Researcher: The surface this nanobody covers is a largely hydrophobic patch of helices and loops, edged with charged residues, on large ribosomal subunit protein mL49 from Tuber.

The target sequence: MLPTTNCYIVQRKIEPLPYFVHRTENNNFPVYQEYKAGGNKLQTRIRRVEGNLQFLRDQIESALRMEKGQVKISSLAGHVIVKGRRRDEIVRFLSDLGF

The starting nanobody: QVQLVESGGGPVEAGGSLRLSCAASGRTSEPDTFAWFRQAPGKEREFLSVLIVSYDSASIADSVKGRFTMSRDPAKITVYLQMNGLKPEDTAVYYCAAYLKYSPSSGYPRRLFADWGQGTQVTVSS

Here is the predicted structure of the unmutated complex.
């Protein structure tokens, strides 16, 4: 009943998403709740993002029903910054995607 | 694991529209994440869109944003790619993909290969 190796090679792709979020060395999601400098505004930072950060930003805006501009990118750092206290929601989202 | 069958391709004139369908079957657990890709002759496979069913969230690659949309039938395991304003450069084989969700706590890999359909040909004439 086992399919041939050729069928698996043709039928599969390693990663369908144009980005990847790498877990930390302790196997934790790299998602951190932060206060913005000089104020009491909350934000949530996703670190260790490789690939198309704009796509991840747009995906989070869609999935969490956020308005445009509430999710930002730090391209040099490879981070995606989400307005508000969203750590648990984002960890759940990444976990549901299988990161 | 999941059997995917694409349909809805064919010849179309430039400026026209097509709706591709992807039906999933085989396994009893429903896939949560579906994607569309295309591959033109001599080119690398191109990511187009992804839909996450549990979030009702569709995201489209910049190259086709505004012309292509991805959706699903809430009553069944069928996803769609609506393609409007088609151009000859859209000529390609279009592939549907679905991937299994694995839990790290169960010892399965965090990410796994998606199963792919056989593809459906879209040919846009000028």
């Amino acid at each position: 009943m086992l399919p041939t190796t050729n069928c698996y090679i043709v039928q599969r792709k390693i990663e369908p998403l144009p980005y990847f979020v790498h877990r930390t060395e302790n196997n934790n999601f790299p998602v951190y709740q932060e206060y913005k400098a000089g104020g009491n505004k909350l934000q949530t930072r996703i670190r260790r993002v490789e690939g198309n950060l704009q796509f991840l930003r747009d995906q989070i805006e869609s999935a969490l029903r956020m308005e445009k501009g509430q999710v930002k990118i730090s391209s040099l750092a490879g981070h995606v910054i989400v307005k508000g206290r969203r750590r648990d929601e984002i960890v759940r989202f990444l976990s549901d995607l299988g990161f | 694991q999941v059997q995917l069958v694409e349909s809805g391709g064919g010849p179309v004139e430039a400026g026209g529209s097509l709706r591709l369908s992807c039906a999933a079957s085989g396994r009893t657990s429903e896939p949560d994440t579906f994607a569309w890709f295309r591959q033109a002759p001599g080119k690398e496979r191109e990511f187009l869109s992804v839909l996450i069913v549990s979030y009702d969230s569709a995201s489209i690659a910049d190259s086709v944003k505004g012309r292509f949309t991805m959706s699903r039938d809430p009553a069944k395991i069928t996803v769609y790619l609506q393609m409007n304003g088609l151009k000859p450069e859209d000529t390609a084989v279009y592939y549907c993909a679905a991937y299994l969700k694995y839990s790290p706590s169960s010892g399965y890999p965090r990410r796994l290969f998606a199963d792919w359909g056989q593809g459906t040909q879209v040919t846009v004439s000028s």

Modeller: Every structure and binding effect discussed here is a prediction rather than a measurement. The nanobody's CDR2 lies against the target's helices, around Phe55, Ala63 and Phe93, while CDR3 reaches loops near both ends of the target chain. Numbering is sequential along each chain, not an antibody scheme.

Researcher: Each round mutates the parent, the best nanobody so far. What comes of Tyr55Ile in CDR2 with Arg110Ser and Arg111Lys in CDR3?

Modeller: The modelled interaction gets much weaker. In the parent, Tyr55 hydrogen-bonds to target Asp96 and Arg111 forms a salt bridge with target Glu15. The variant cannot be placed reliably, so its contacts are unknown, and no single mutation can be blamed.

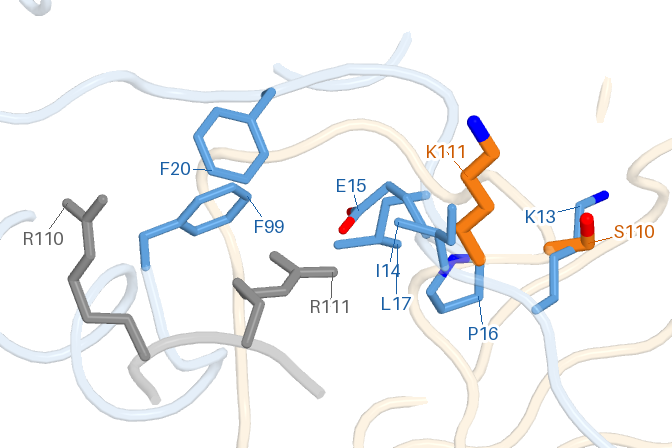
Arg111Lys and Arg110Ser overlaid on the parent's pose near target Glu15, Phe20 and Phe99, with old side chains gray, new ones orange and target residues blue. The close-ups each come from a single predicted structure, whose polar contacts are dashed; some don't hold up in repeat predictions, and the text doesn't count them.

Researcher: And Ser54Arg in CDR2, with Lys101Pro and Leu112Pro in CDR3?

Modeller: The modelled interaction gets stronger, and this becomes the parent. Where Ser54 has no lasting contact, Arg54 forms a salt bridge with target Asp96 and lies against target Arg92 despite their like charges. The binder repositions, Pro112 meets target Ile14, and Pro101 gives up lysine's contact with target Asp96. The bridge plausibly helps, but the mutations are not separated.

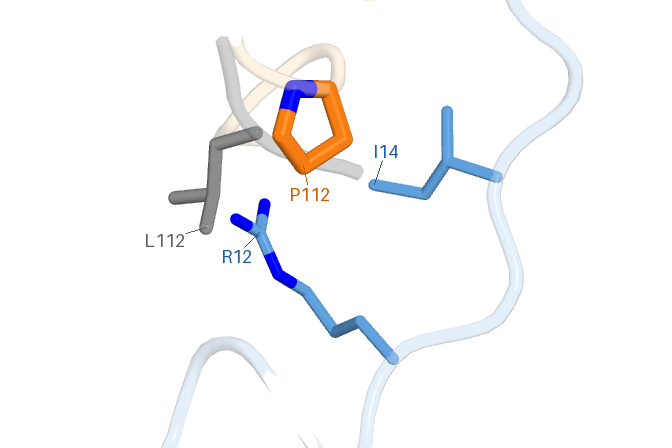
Leu112Pro beside target Arg12 and Ile14.

Researcher: What does Ser57Ile do in CDR2?

Modeller: It greatly weakens the modelled interaction. Isoleucine rests against target Ser62 and Ala63 but lacks serine's hydrogen bond to the former. Its bulk may fit poorly against this helix.

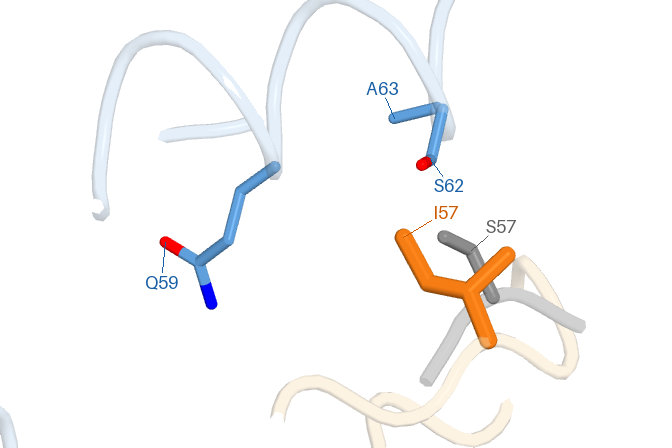
Ser57Ile with target Gln59, Ser62 and Ala63.

Researcher: How about Tyr55Phe?

Modeller: Predicted binding is far weaker, with no dependable placement. The parent's Tyr55 nestles among target Ala63, Leu64 and Phe93 and hydrogen-bonds to the Phe93 backbone. Phenylalanine lacks only the hydroxyl, suggesting that this group helps seat the ring.

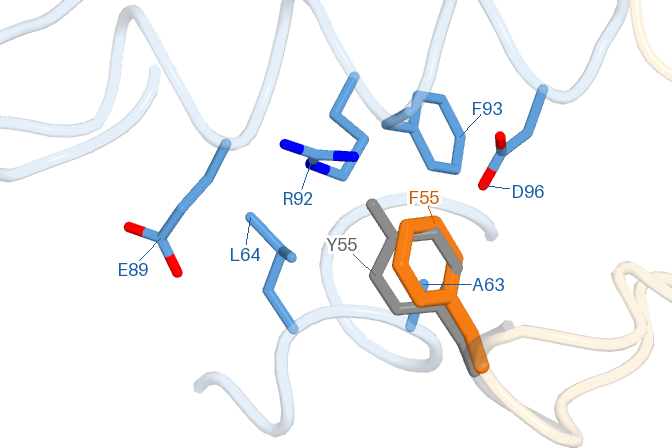
Tyr55Phe overlaid on the parent's pose near target Ala63, Leu64 and Phe93.

Researcher: And Ala58Val, further along CDR2?

Modeller: The modelled interaction weakens sharply. Both side chains only graze target Ser62. Target Asp96 loses contact with binder Ile52 but gains a hydrogen bond from binder Tyr55, so the contacts offer no clear explanation.

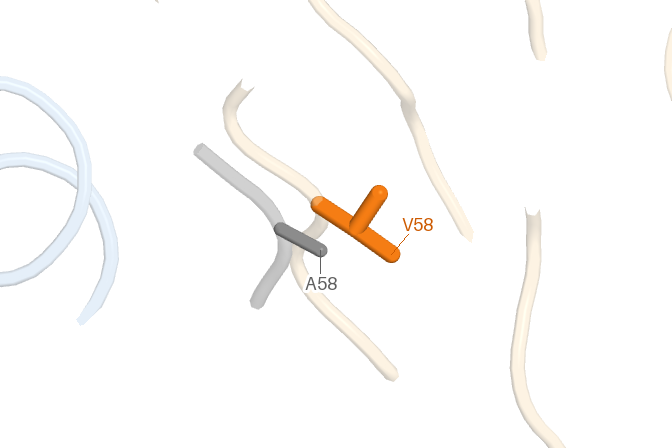
Ala58Val, with no target residue close enough to draw.

Researcher: What about Ile52Arg in CDR2, with Tyr99Ile and Pro112Val in CDR3?

Modeller: The modelled interaction is much weaker, and the binder's position becomes uncertain. The parent's Ile52 and Tyr99 both touch target Leu97, and its Pro112 meets target Ile14. Pushing arginine's charge into the hydrophobic patch is a likely cost, though not isolated here.

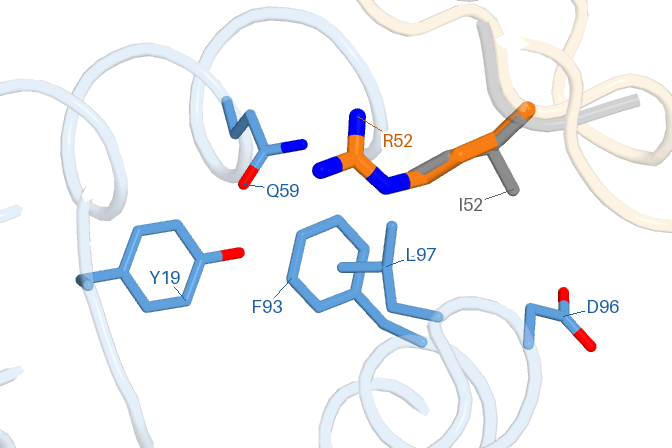
Ile52Arg overlaid on the parent's pose near target Phe93, Asp96 and Leu97.

Researcher: What follows from Asp32Gly in CDR1, with Phe113Tyr and Ala114Phe in CDR3?

Modeller: Predicted binding hardly changes, so the parent stays. Gly32 removes a negative charge near target Asp96, Tyr113 only brushes target Gln11, and Phe114 finds no partner. Binder Pro112 loses target Ile14, so gains and losses may cancel.

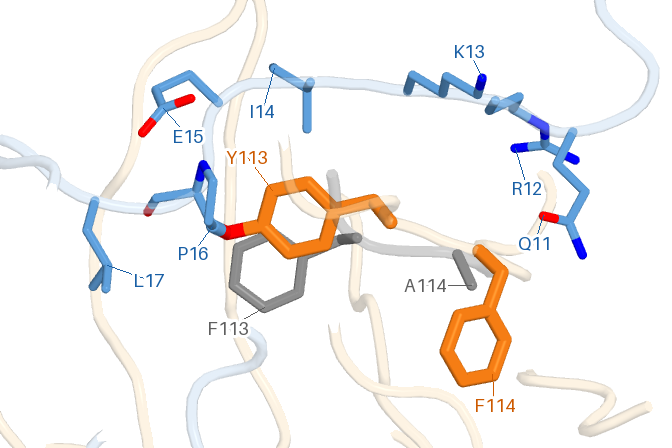
Phe113Tyr and Ala114Phe beside the target stretch from Gln11 to Leu17.

Researcher: And Asp32Ser alone?

Modeller: That strengthens the modelled interaction and is carried forward. An acid close to target Asp96 gives way to a serine that touches it and hydrogen-bonds to its backbone, as the binder resettles. Trading repulsion for a hydrogen bond probably explains the gain.

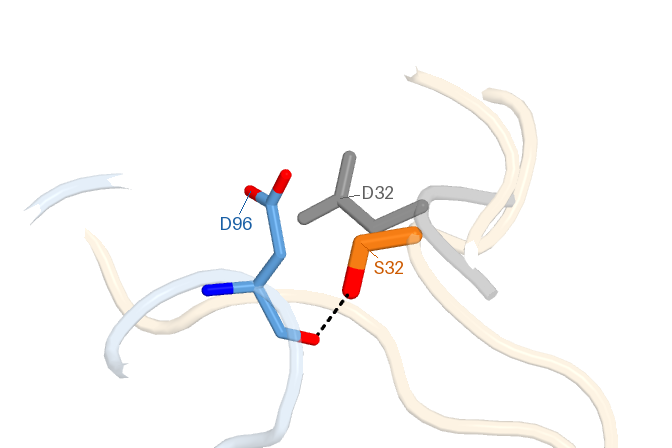
Asp32Ser beside target Asp96.

Researcher: What does Tyr108Ser do in CDR3?

Modeller: The modelled interaction stays about level, and the mutation is not kept. The binder moves, but neither side chain consistently engages the target.

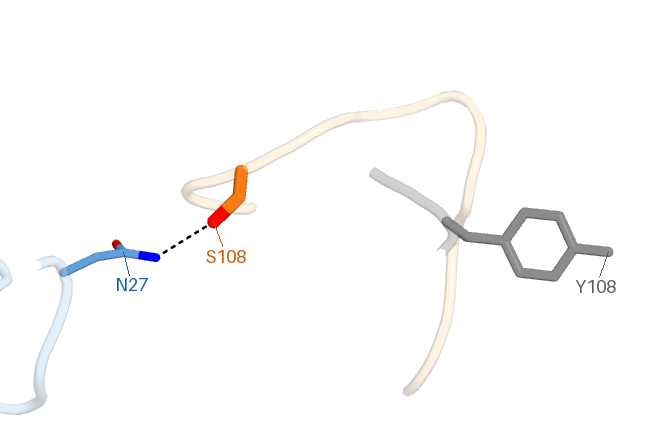
Tyr108Ser near target Asn27, with the parent overlaid on the new pose.

Researcher: How do Ser32Leu, Ser59Val and Phe113Met fare, one in each CDR?

Modeller: Together they make the modelled interaction far weaker. Leu32 still touches target Asp96 but loses the backbone hydrogen bond, and Met113 drops phenylalanine's contact with target Pro16. Val59 keeps target Phe55 and adds target Gln59. Either loss could matter, as could valine's bulk.

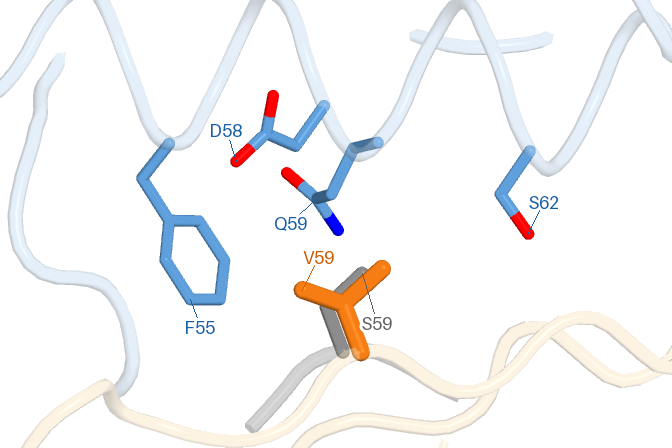
Ser59Val with target Phe55, Asp58, Gln59 and Ser62.

Researcher: And Arg54Lys?

Modeller: Predicted binding weakens greatly. Lysine keeps the salt bridge to target Asp96 but no longer lies against target Arg92. The binder moves, and its Ser32 loses the hydrogen bond. Charge alone seems insufficient; arginine's broad, flat end may help hold the arrangement.

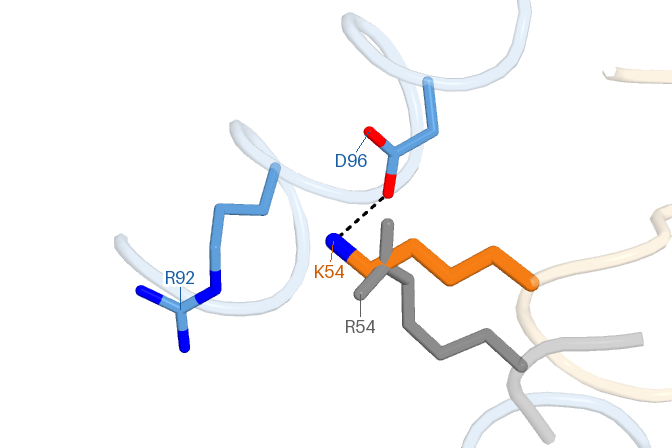
Arg54Lys with target Arg92 and Asp96.

Researcher: What about Ile52Leu, Ser57Thr and Arg110Ser?

Modeller: The modelled interaction is essentially unchanged, and the parent stands. Leu52 covers target Phe93, Asp96 and Leu97 as isoleucine does. Thr57 loses the hydrogen bond to target Ser62, and Ser110 loses one to the backbone of target Phe99, so neither bond appears essential.

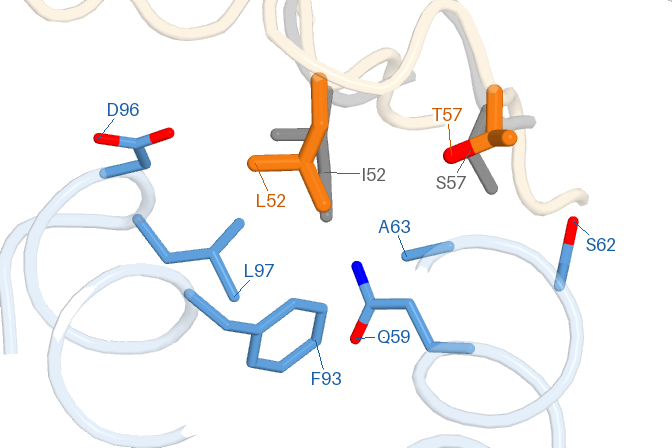
Ile52Leu and Ser57Thr with target Ser62, Ala63, Phe93 and Leu97.

Researcher: What happens with Thr33Ser in CDR1?

Modeller: Predicted binding is much the same, so threonine stays. It only skims target Asp96 and Leu97, whereas serine hydrogen-bonds to the Asp96 backbone. Such a bond may merely repay the cost of displacing water.

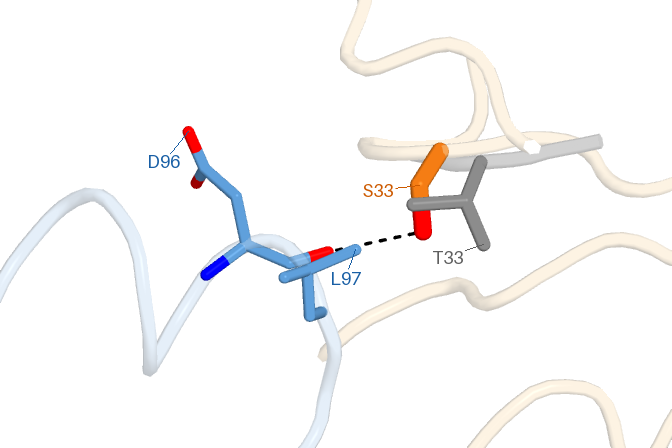
Thr33Ser beside target Asp96 and Leu97.

Researcher: And Thr33Ile?

Modeller: The modelled interaction gets much weaker. Isoleucine presses against target Leu97, but the binder shifts: its Ser32 loses target Asp96 and its framework Phe47 loses target Leu17. The larger side chain seems to gain its contact at others' expense.

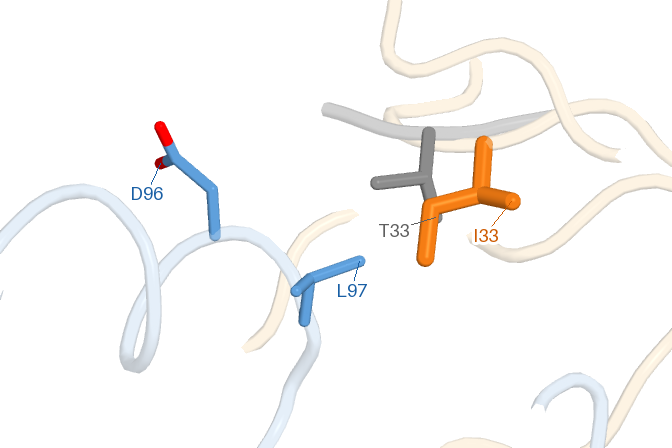
Thr33Ile beside target Asp96 and Leu97.

Researcher: How about Ser57Ala, Arg110Glu and Pro112Ser?

Modeller: There is little change in the modelled interaction, and none is kept. Glu110 and Ser112 make no lasting contact, while Ala57 retains target Ala63 without bonding to target Ser62. This suggests that Ser57Ile suffers more from size than from the missing hydroxyl.

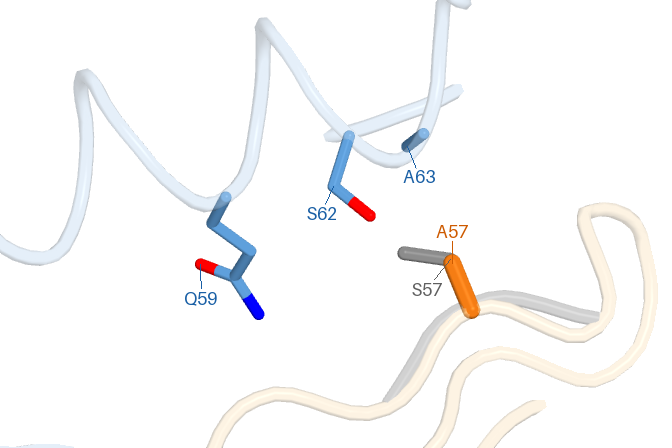
Ser57Ala with target Gln59, Ser62 and Ala63.

Researcher: And Val50Ile and Ile52Met in CDR2, with Ala114Gly?

Modeller: Predicted binding holds about steady, leaving the parent in place. Ile50 keeps valine's contacts with target Leu17 and Phe55, Met52 still covers target Phe93 and Leu97, and Gly114 just brushes target Arg12. The patch apparently accepts several hydrophobic shapes.

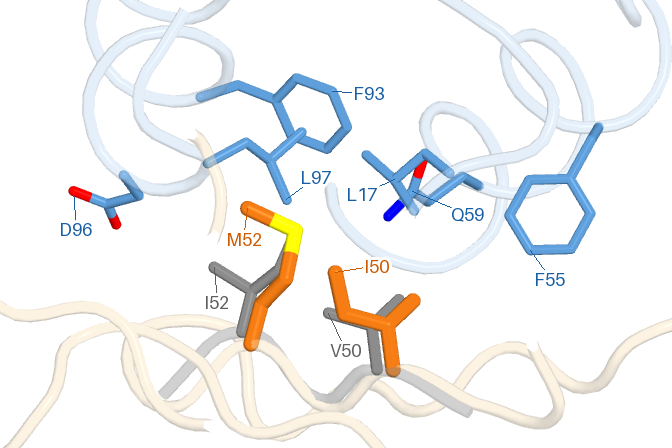
Ile52Met and Val50Ile with target Leu17, Phe55, Phe93 and Leu97.

Researcher: What does Ile52Lys do?

Modeller: It leaves the modelled interaction far weaker, with no trustworthy placement. Isoleucine sits against target Phe93 and Leu97, where burying a charge is probably costly even with target Asp96 nearby. That fits the arginine, leucine and methionine variants too.

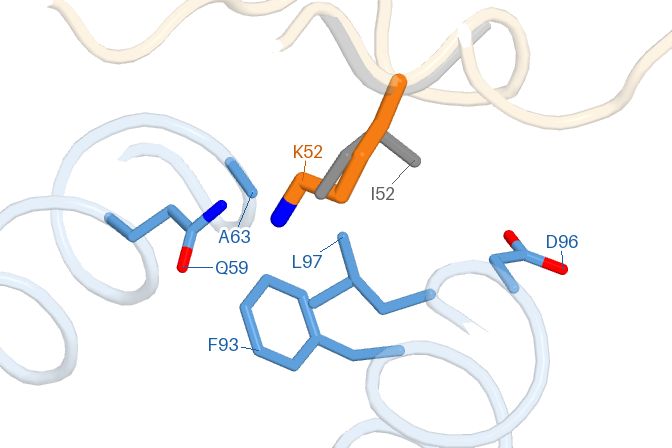
Ile52Lys overlaid on the parent's pose near target Phe93, Asp96 and Leu97.

Researcher: And Tyr99His in CDR3?

Modeller: The modelled interaction is about as strong as before, so tyrosine stays. Histidine keeps the contact with target Gly98 and loses that with target Leu97, apparently at little cost.

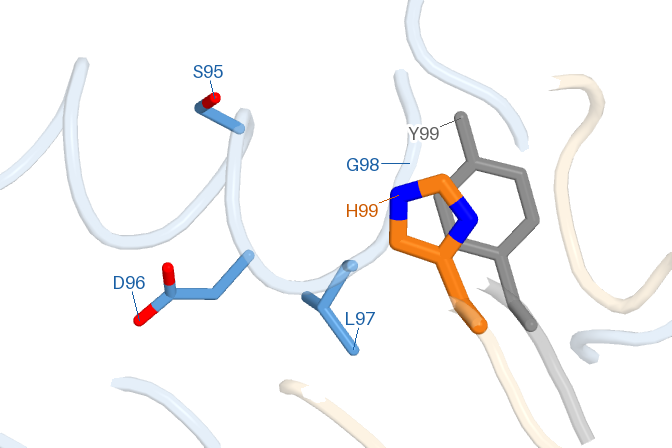
Tyr99His with target Ser95, Asp96, Leu97 and Gly98.

Researcher: Which design is best overall?

Modeller: The one carrying Asp32Ser, Ser54Arg, Lys101Pro and Leu112Pro, whose modelled interaction is far stronger than the starting nanobody's and whose interface is confidently predicted.

Its sequence: QVQLVESGGGPVEAGGSLRLSCAASGRTSEPSTFAWFRQAPGKEREFLSVLIVRYDSASIADSVKGRFTMSRDPAKITVYLQMNGLKPEDTAVYYCAAYLPYSPSSGYPRRPFADWGQGTQVTVSS

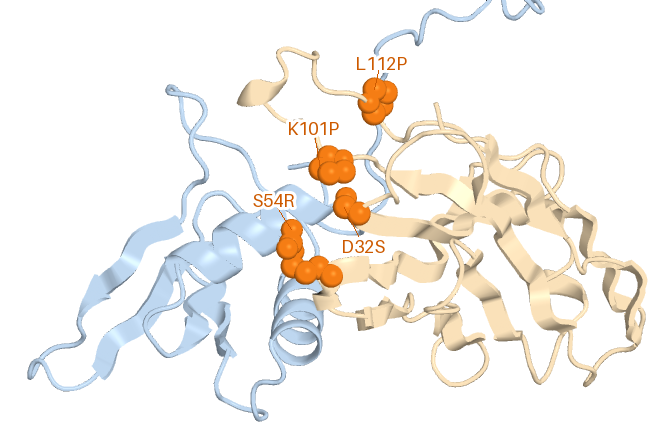
The final complex, with the target pale blue, the binder pale orange and side chains that differ from the start as orange spheres.

Researcher: So what does this target want from a binder?

Modeller: The predictions favor a hydrophobic center: binder Phe37, Phe47 and Val50 over target Pro16 to Pro18 and Phe55, and isoleucine, leucine or methionine at binder position 52 over target Phe93 and Leu97. They prefer tyrosine to phenylalanine at binder position 55, although its hydrogen bond is absent from the final model. Around target Asp96, they favor binder Arg54 for a salt bridge and binder Ser32 for a backbone hydrogen bond.

Binder positions 108, 110, 112 and 114 look permissive. The predictions argue against a positive charge at binder position 52, an acid at 32, lysine at 54, valine at 58, and isoleucine at 33 or 57, where small side chains appear to fit best.